Researcher: The target is the ribosomal protein S18 acetylase RimI-like enzyme from Rhizobiaceae.

Target sequence: MTARPIQTGAPVAIEYLETYPNLIHVCASWSFGQWGCQSDGSYEQTTREFEAATKSSMPLTLIATQDGKPVGMITLGEHDFEGRPDLSPWLKSLYVHPFHRNKGIASLLIEGLEHEALRLGCKSLYLTTEDAKYLYEKSGWKEIDRVRTPYGEAALMKKVLPTIALA

Starting minibinder: MSKAKKVFEELEKLDESYLLYPYVYEARKSLTKEERKELVRLLAKSPNPYLQEIAKNFAKVVKKE

Modelled complex:
Amino acid sequence: MTARPIQTGAPVAIEYLETYPNLIHVCASWSFGQWGCQSDGSYEQTTREFEAATKSSMPLTLIATQDGKPVGMITLGEHDFEGRPDLSPWLKSLYVHPFHRNKGIASLLIEGLEHEALRLGCKSLYLTTEDAKYLYEKSGWKEIDRVRTPYGEAALMKKVLPTIALA
Amino acid sequence: MSKAKKVFEELEKLDESYLLYPYVYEARKSLTKEERKELVRLLAKSPNPYLQEIAKNFAKVVKKE
Repeated sequence: MTARPIQTGAPVAIEYLETYPNLIHVCASWSFGQWGCQSDGSYEQTTREFEAATKSSMPLTLIATQDGKPVGMITLGEHDFEGRPDLSPWLKSLYVHPFHRNKGIASLLIEGLEHEALRLGCKSLYLTTEDAKYLYEKSGWKEIDRVRTPYGEAALMKKVLPTIALA
Repeated sequence: MSKAKKVFEELEKLDESYLLYPYVYEARKSLTKEERKELVRLLAKSPNPYLQEIAKNFAKVVKKE
């Protein structure tokens, strides 16, 4: 049985970073370029964080690929927003290459991450977002607070994952 | 031609490549701070939105270091 995302052009696949270690530098560059440069982190530290990605536990990074090339990423992590260390786990590091945006890739990555969170036994997910609240609301996420992050004012959002009924 | 201009020309050849961020951060290691500033200016003038995004973010790195 095949899940069929809506695609334009070549199919987009969702894959584990763990199986493509030569793409760690791409993910680290995207993450540092978007967020790390605005905080006390370094490119080298960001690289080490992506090097830790697994399939079997957190942290877990998914890559969207098209024509064998990475076009986006997303991470499921134990920790993210320092203002709420009591919350776990987190959707973080969502990035889609600028030339591939508005084509449903972010939604595929979010869906893939939620599926992996369910597989790993998570009951809820958290994220912060500065300007994409509507994207997440359409997927059933709810704002539970507004917070200040190193990247600006953000919505803190939560999604309660569905209970899987076993037949 | 300056080192910054040579790096910029290589980035233009990569265009839409997912390699642009890794290339910039690796090339940064061989540039002086003034050459890094020149590269930011070149990237910022490009009509390519990915290079413009990189310029904004790289400027923060150059200023920080």

Modeller: All structures and binding effects discussed here are predictions, not experimental findings.

Researcher: What does N57S, in the binder's fourth helix, do?

Modeller: The calculation is indifferent to it, so the starting design remains the parent, the design we build on. Binder Asn57 rests against target Gly33 and hydrogen bonds to its backbone. The shorter serine only grazes Gly33, a loss this parent seems to tolerate.

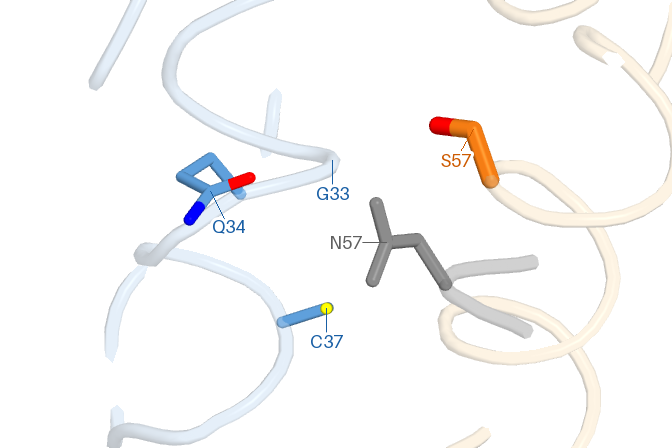
N57S beside target Gly33, Gln34 and Cys37, with the old side chain gray, the new one orange and target residues blue. Throughout, dashed lines are the polar contacts of just the one model drawn; the text counts only contacts that most of the models share.

Researcher: And Y18P in helix 2, together with E53D in helix 4?

Modeller: That pair is disfavored. Binder Tyr18 normally lies against target Val26, Lys69 and Pro70, while Glu53 makes polar contacts with target Gln34, Tyr95 and Arg101. The variant cannot be placed reliably. Proline might distort the backbone and aspartate might lack reach, but this variant cannot separate the two.

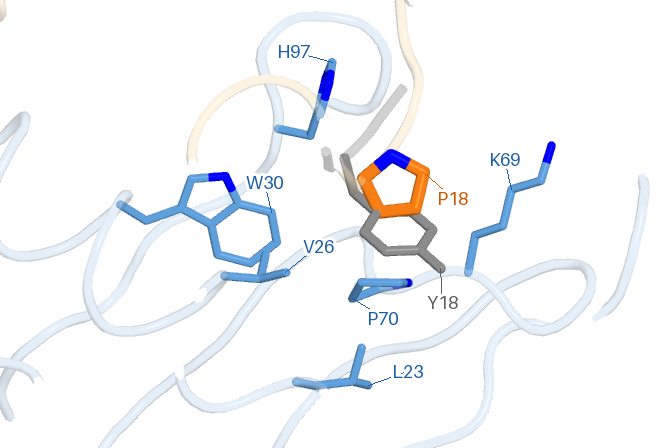
Y18P, overlaid on the parent's pose, near target Val26, Lys69 and Pro70.

Researcher: What about E53L alone?

Modeller: The calculation disfavors it and finds no dependable pose. Leucine can form neither the glutamate's hydrogen bonds to target Gln34 and Tyr95 nor its salt bridge to Arg101, which suggests that a hydrophobic side chain is not enough here.

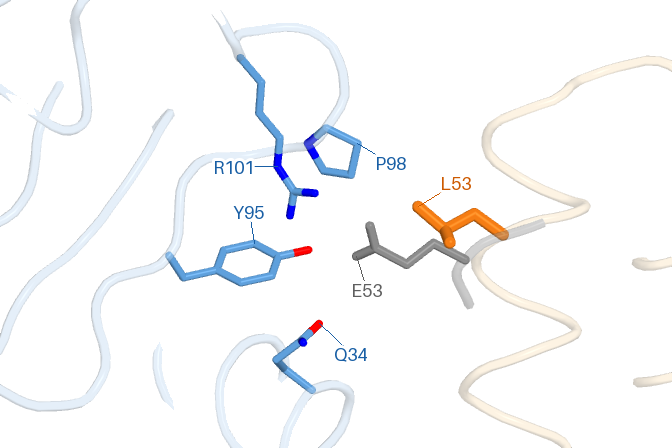
E53L among target Gln34, Tyr95, Pro98 and Arg101.

Researcher: How does E16K fare, in the loop before helix 2?

Modeller: It comes out level, and the parent stays. Binder Glu16 touches target Phe99, whereas lysine finds no lasting partner. Neither that contact nor the sign of the charge appears important.

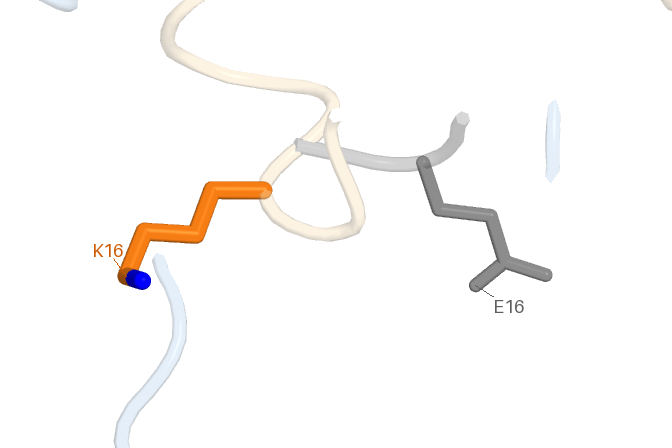
E16K, with the old binder overlaid on the new pose and no target residue close enough to draw.

Researcher: Suppose Y21N in helix 2 is combined with N57M.

Modeller: The combination is disfavored, and its pose is uncertain. Binder Tyr21 sits against target Ser29 and Trp30 and hydrogen bonds to Gln34. Asparagine gives up that ring, while methionine at 57 lacks the amide that bonds to target Gly33. Either loss could be responsible.

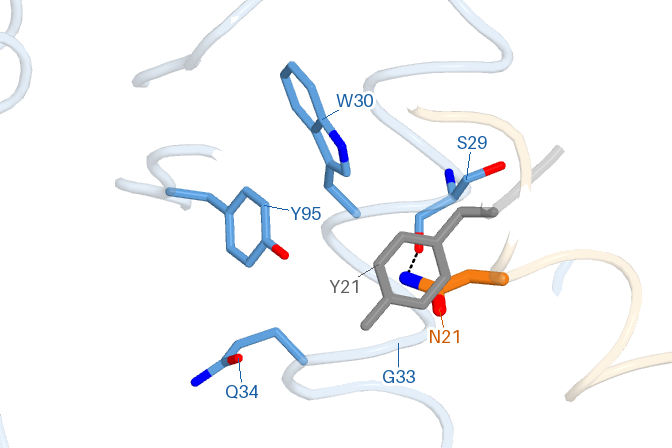
Y21N near target Ser29, Trp30 and Gln34.

Researcher: What happens with K60E, further along helix 4?

Modeller: The calculation has no preference, so Lys60 stays. Both side chains lean on target Cys37, probably through their methylene groups, which would explain why the charge at the tip matters little.

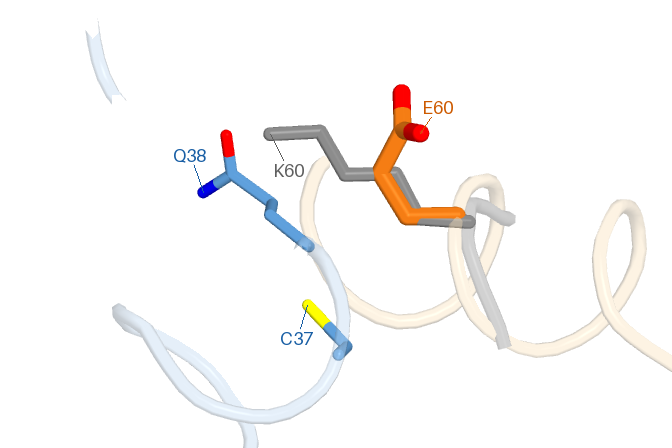
K60E beside target Cys37 and Gln38.

Researcher: How about L14I in the loop, with Y21W?

Modeller: This variant is favored and becomes the parent. Binder position 14 has no stable target contact with either residue. Trp21 trades the tyrosine's contacts with target Ser29, Trp30 and Gln34 for packing against Gly33 and Cys37. Elsewhere, binder Asn48 meets target Phe99 and binder Lys64 bonds to the backbone of target Gln38, while binder Tyr50 loses its hydrogen bond to target Trp30. A broad indole plausibly suits the surface that a glycine leaves exposed, but neither change is tested alone.

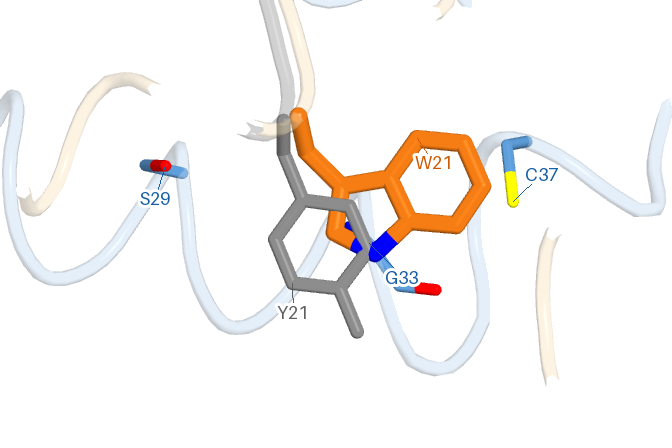
Y21W near target Ser29, Gly33 and Cys37, with the old binder overlaid on the new pose.

Researcher: And Y25W, one turn along helix 2?

Modeller: The calculation favors it, and it is carried forward. In the parent, binder Tyr25 contacts only target Phe32. Tryptophan keeps that contact and reaches Cys37 too, so its larger ring system seems to cover this hydrophobic patch more fully. Binder Lys60 also settles against target Gln38.

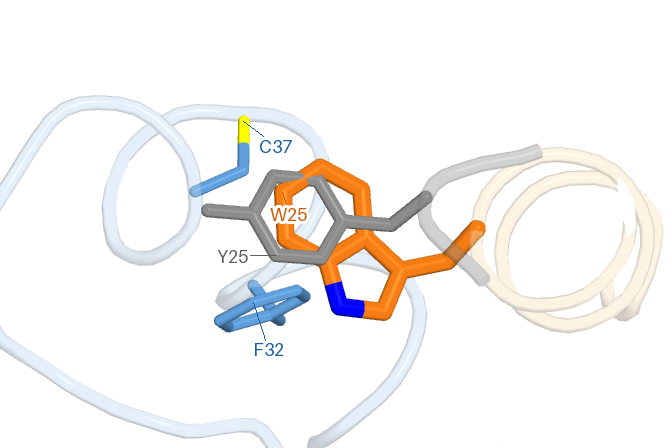
Y25W beside target Phe32 and Cys37.

Researcher: What comes of W25Y with E53N?

Modeller: It is strongly disfavored, with no trustworthy pose. Restoring tyrosine undoes the previous gain, and asparagine at binder position 53 is shorter than glutamate and has no charge to pair with target Arg101. Both probably contribute, though E53N is not isolated.

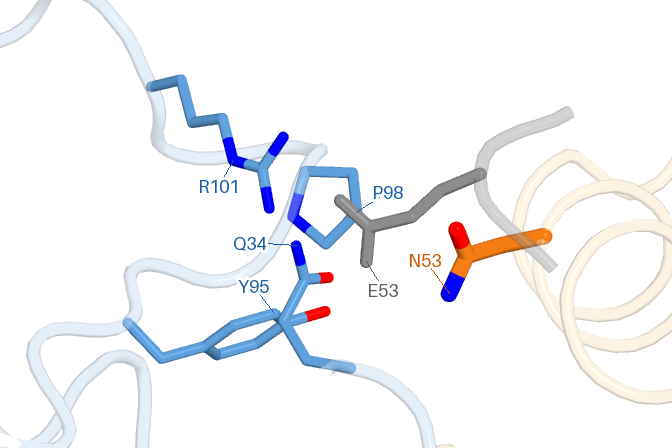
E53N near target Gln34, Tyr95, Pro98 and Arg101.

Researcher: What does E53D do by itself?

Modeller: The calculation disfavors it heavily. Aspartate keeps the hydrogen bond to target Tyr95, the contact with Pro98 and the salt bridge to Arg101, but no longer packs against Gln34 or Tyr95. Charge alone therefore seems insufficient. Glutamate's extra methylene may let it reach its polar partners while also lying snugly along the surface.

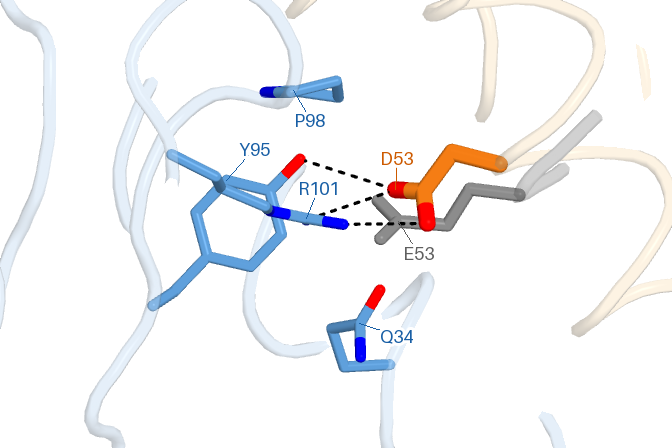
E53D among target Gln34, Tyr95, Pro98 and Arg101.

Researcher: How does Y18I compare with the parent?

Modeller: They are about even, so Tyr18 is retained. Isoleucine preserves the packing against target Val26 and Pro70, though a backbone hydrogen bond to Ser29 disappears. Possibly in compensation, binder Glu16 forms a salt bridge with target Lys69 and binder Leu19 meets target Val26. The aromatic ring looks dispensable here.

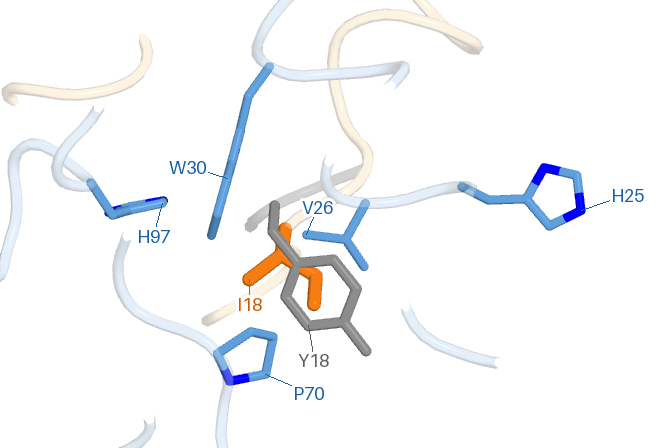
Y18I near target His25, Val26 and Pro70.

Researcher: And W25F?

Modeller: That change is disfavored by a wide margin. Phenylalanine still touches target Phe32 and Cys37, but other contacts vanish: binder Trp21 with target Cys37, binder Pro22 with target Tyr43, and binder Asn48 with target Phe99. Since tyrosine also does less well here, the indole's bulk may help seat the surrounding interface.

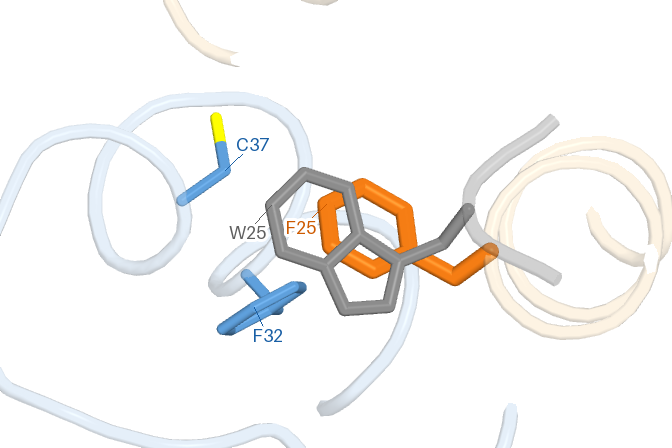
W25F beside target Phe32 and Cys37.

Researcher: What about L19F in helix 2, paired with E53R?

Modeller: The calculation strongly disfavors the pair and cannot settle on a pose. Binder Leu19 only brushes target His25 and Ser29. Arginine at 53 would bring a positive charge toward target Arg101, so repulsion is plausible, although the bulkier Phe19 could also contribute.

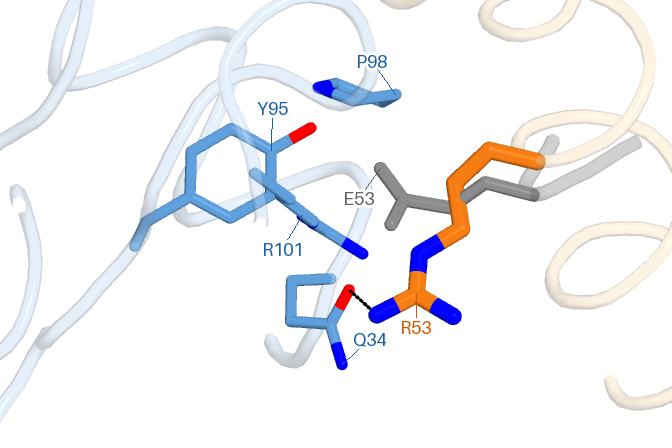
E53R near target Gln34, Tyr95, Pro98 and Arg101.

Researcher: How does E53Y turn out?

Modeller: It is sharply disfavored, and no reliable arrangement emerges. Tyrosine can hydrogen bond, but it offers target Arg101 no negative charge, and its rigid ring may fit poorly beside target Tyr95 and Pro98.

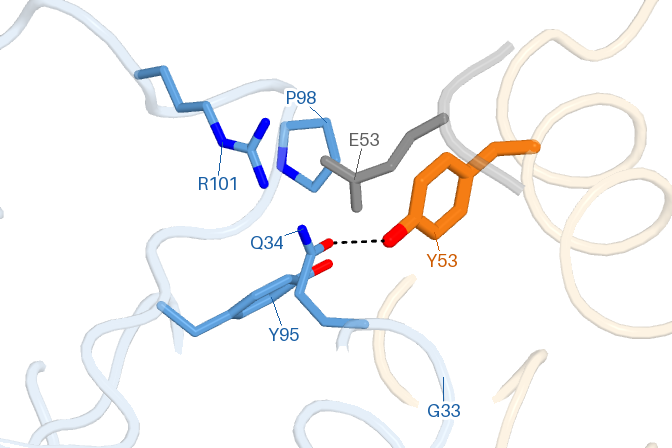
E53Y among target Gly33, Gln34, Tyr95, Pro98 and Arg101.

Researcher: What does N57S do on the present parent?

Modeller: Here the calculation strongly disfavors it. Binder Asn57 now hydrogen bonds to target Gln34 as well as the Gly33 backbone, and serine keeps only the Gly33 bond. Binder Glu53 also comes away from target Pro98, and a new salt bridge from binder Glu16 to target Lys69 does not make up the difference. The amide's added role at Gln34 may explain why a once neutral change is now costly: tolerance depends on the parent.

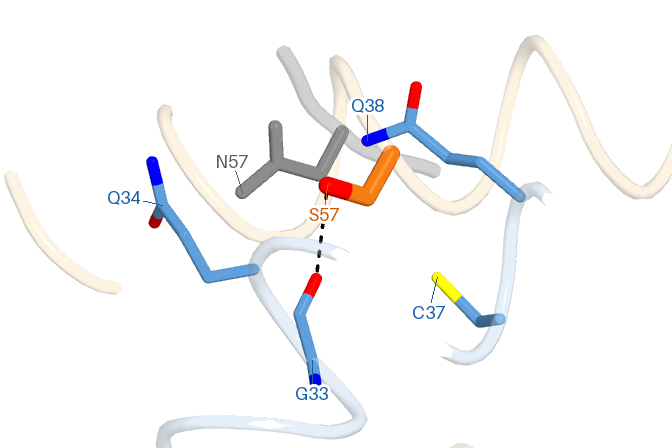
N57S beside target Gly33, Gln34, Cys37 and Gln38.

Researcher: And S17E, at the start of helix 2?

Modeller: It is strongly favored, and this variant becomes the parent. Serine and glutamate both touch target His97 and hydrogen bond to it. Binder Tyr50 gains packing against target Trp30, while binder Asn48 and Lys64 lose their respective contacts with target Phe99 and Gln38. A carboxylate may be a better partner for histidine, but the contacts alone do not explain so large a gain.

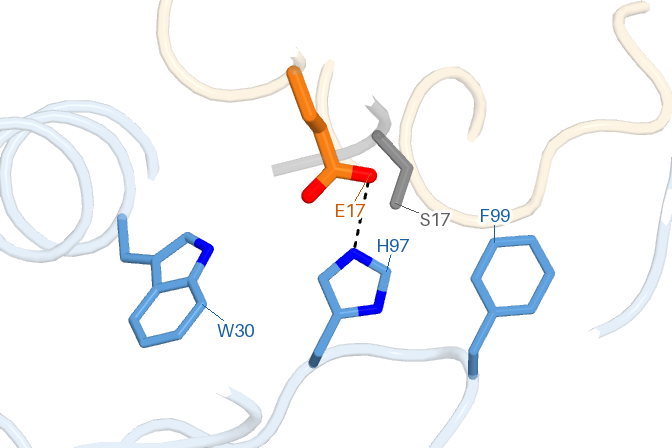
S17E near target Trp30, His97 and Phe99.

Researcher: What is the effect of L20M, in the same helix?

Modeller: It is neither favored nor disfavored, and Leu20 stays. Neither side chain engages the target consistently. Binder Tyr50 loses its contact with target Trp30 at no evident cost, which argues against that contact alone explaining the gain from S17E.

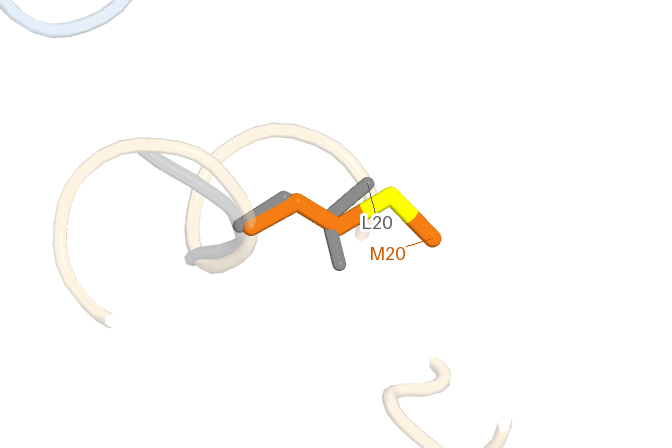
L20M, with no target residue near enough to be drawn.

Researcher: How about Y50R, in helix 4?

Modeller: The calculation disfavors it strongly. Binder Tyr50 nestles against target Trp30, His97 and Pro98 and hydrogen bonds to Ser29. Arginine keeps the bond but loses all that packing, so the ring appears to be what this site needs. New contacts from binder Trp21 to target Phe32 and from binder Lys64 to the backbone of target Gln38 do not offset the loss.

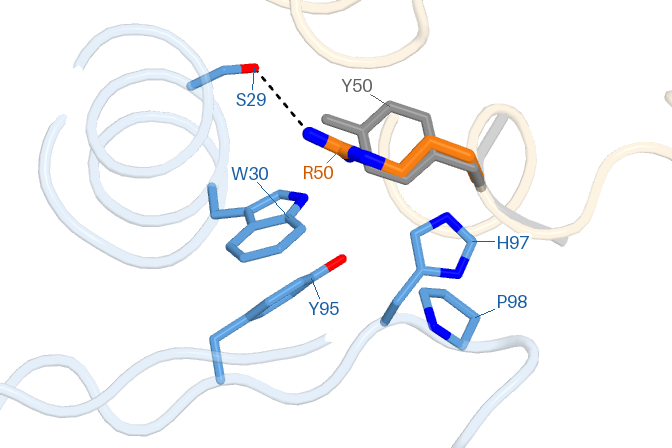
Y50R among target Ser29, Trp30, Tyr95, His97 and Pro98.

Researcher: Which design comes out best overall?

Modeller: The one carrying L14I, S17E, Y21W and Y25W. The calculation favors it far above the starting design, and its interface is predicted with confidence.

Its sequence is: MSKAKKVFEELEKIDEEYLLWPYVWEARKSLTKEERKELVRLLAKSPNPYLQEIAKNFAKVVKKE

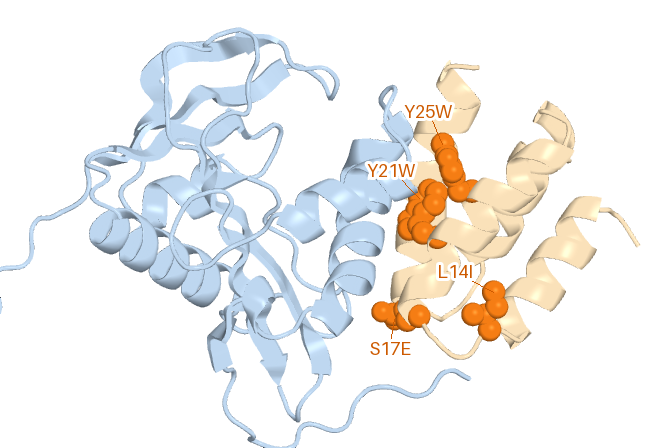
The final complex, with the target pale blue, the binder pale orange and the side chains that differ from the start as orange spheres.

Researcher: What does this target want from a binder?

Modeller: The predictions favor two helices that combine broad aromatic packing with precisely placed polar groups. On binder helix 2, they prefer tryptophan at 25 over target Phe32 and Cys37, and glutamate at 17 against target His97. Tryptophan at 21, covering target Gly33 and Cys37, is also favored, though only tested alongside L14I.

On binder helix 4, they favor tyrosine at 50 among the rings of target Trp30, His97 and Pro98, and asparagine at 57 to bridge target Gly33 and Gln34. Position 53 appears to need both the length and the charge of glutamate to engage target Tyr95, Pro98 and Arg101.

The predictions argue against replacing binder Glu53, even with aspartate, and against a smaller ring at 25, arginine at 50 or serine at 57 once that position also bonds to target Gln34. Binder positions 16, 18, 20 and 60 each tolerate a substitution, although proline at 18 remains suspect, and any neutral change needs checking again when the parent changes.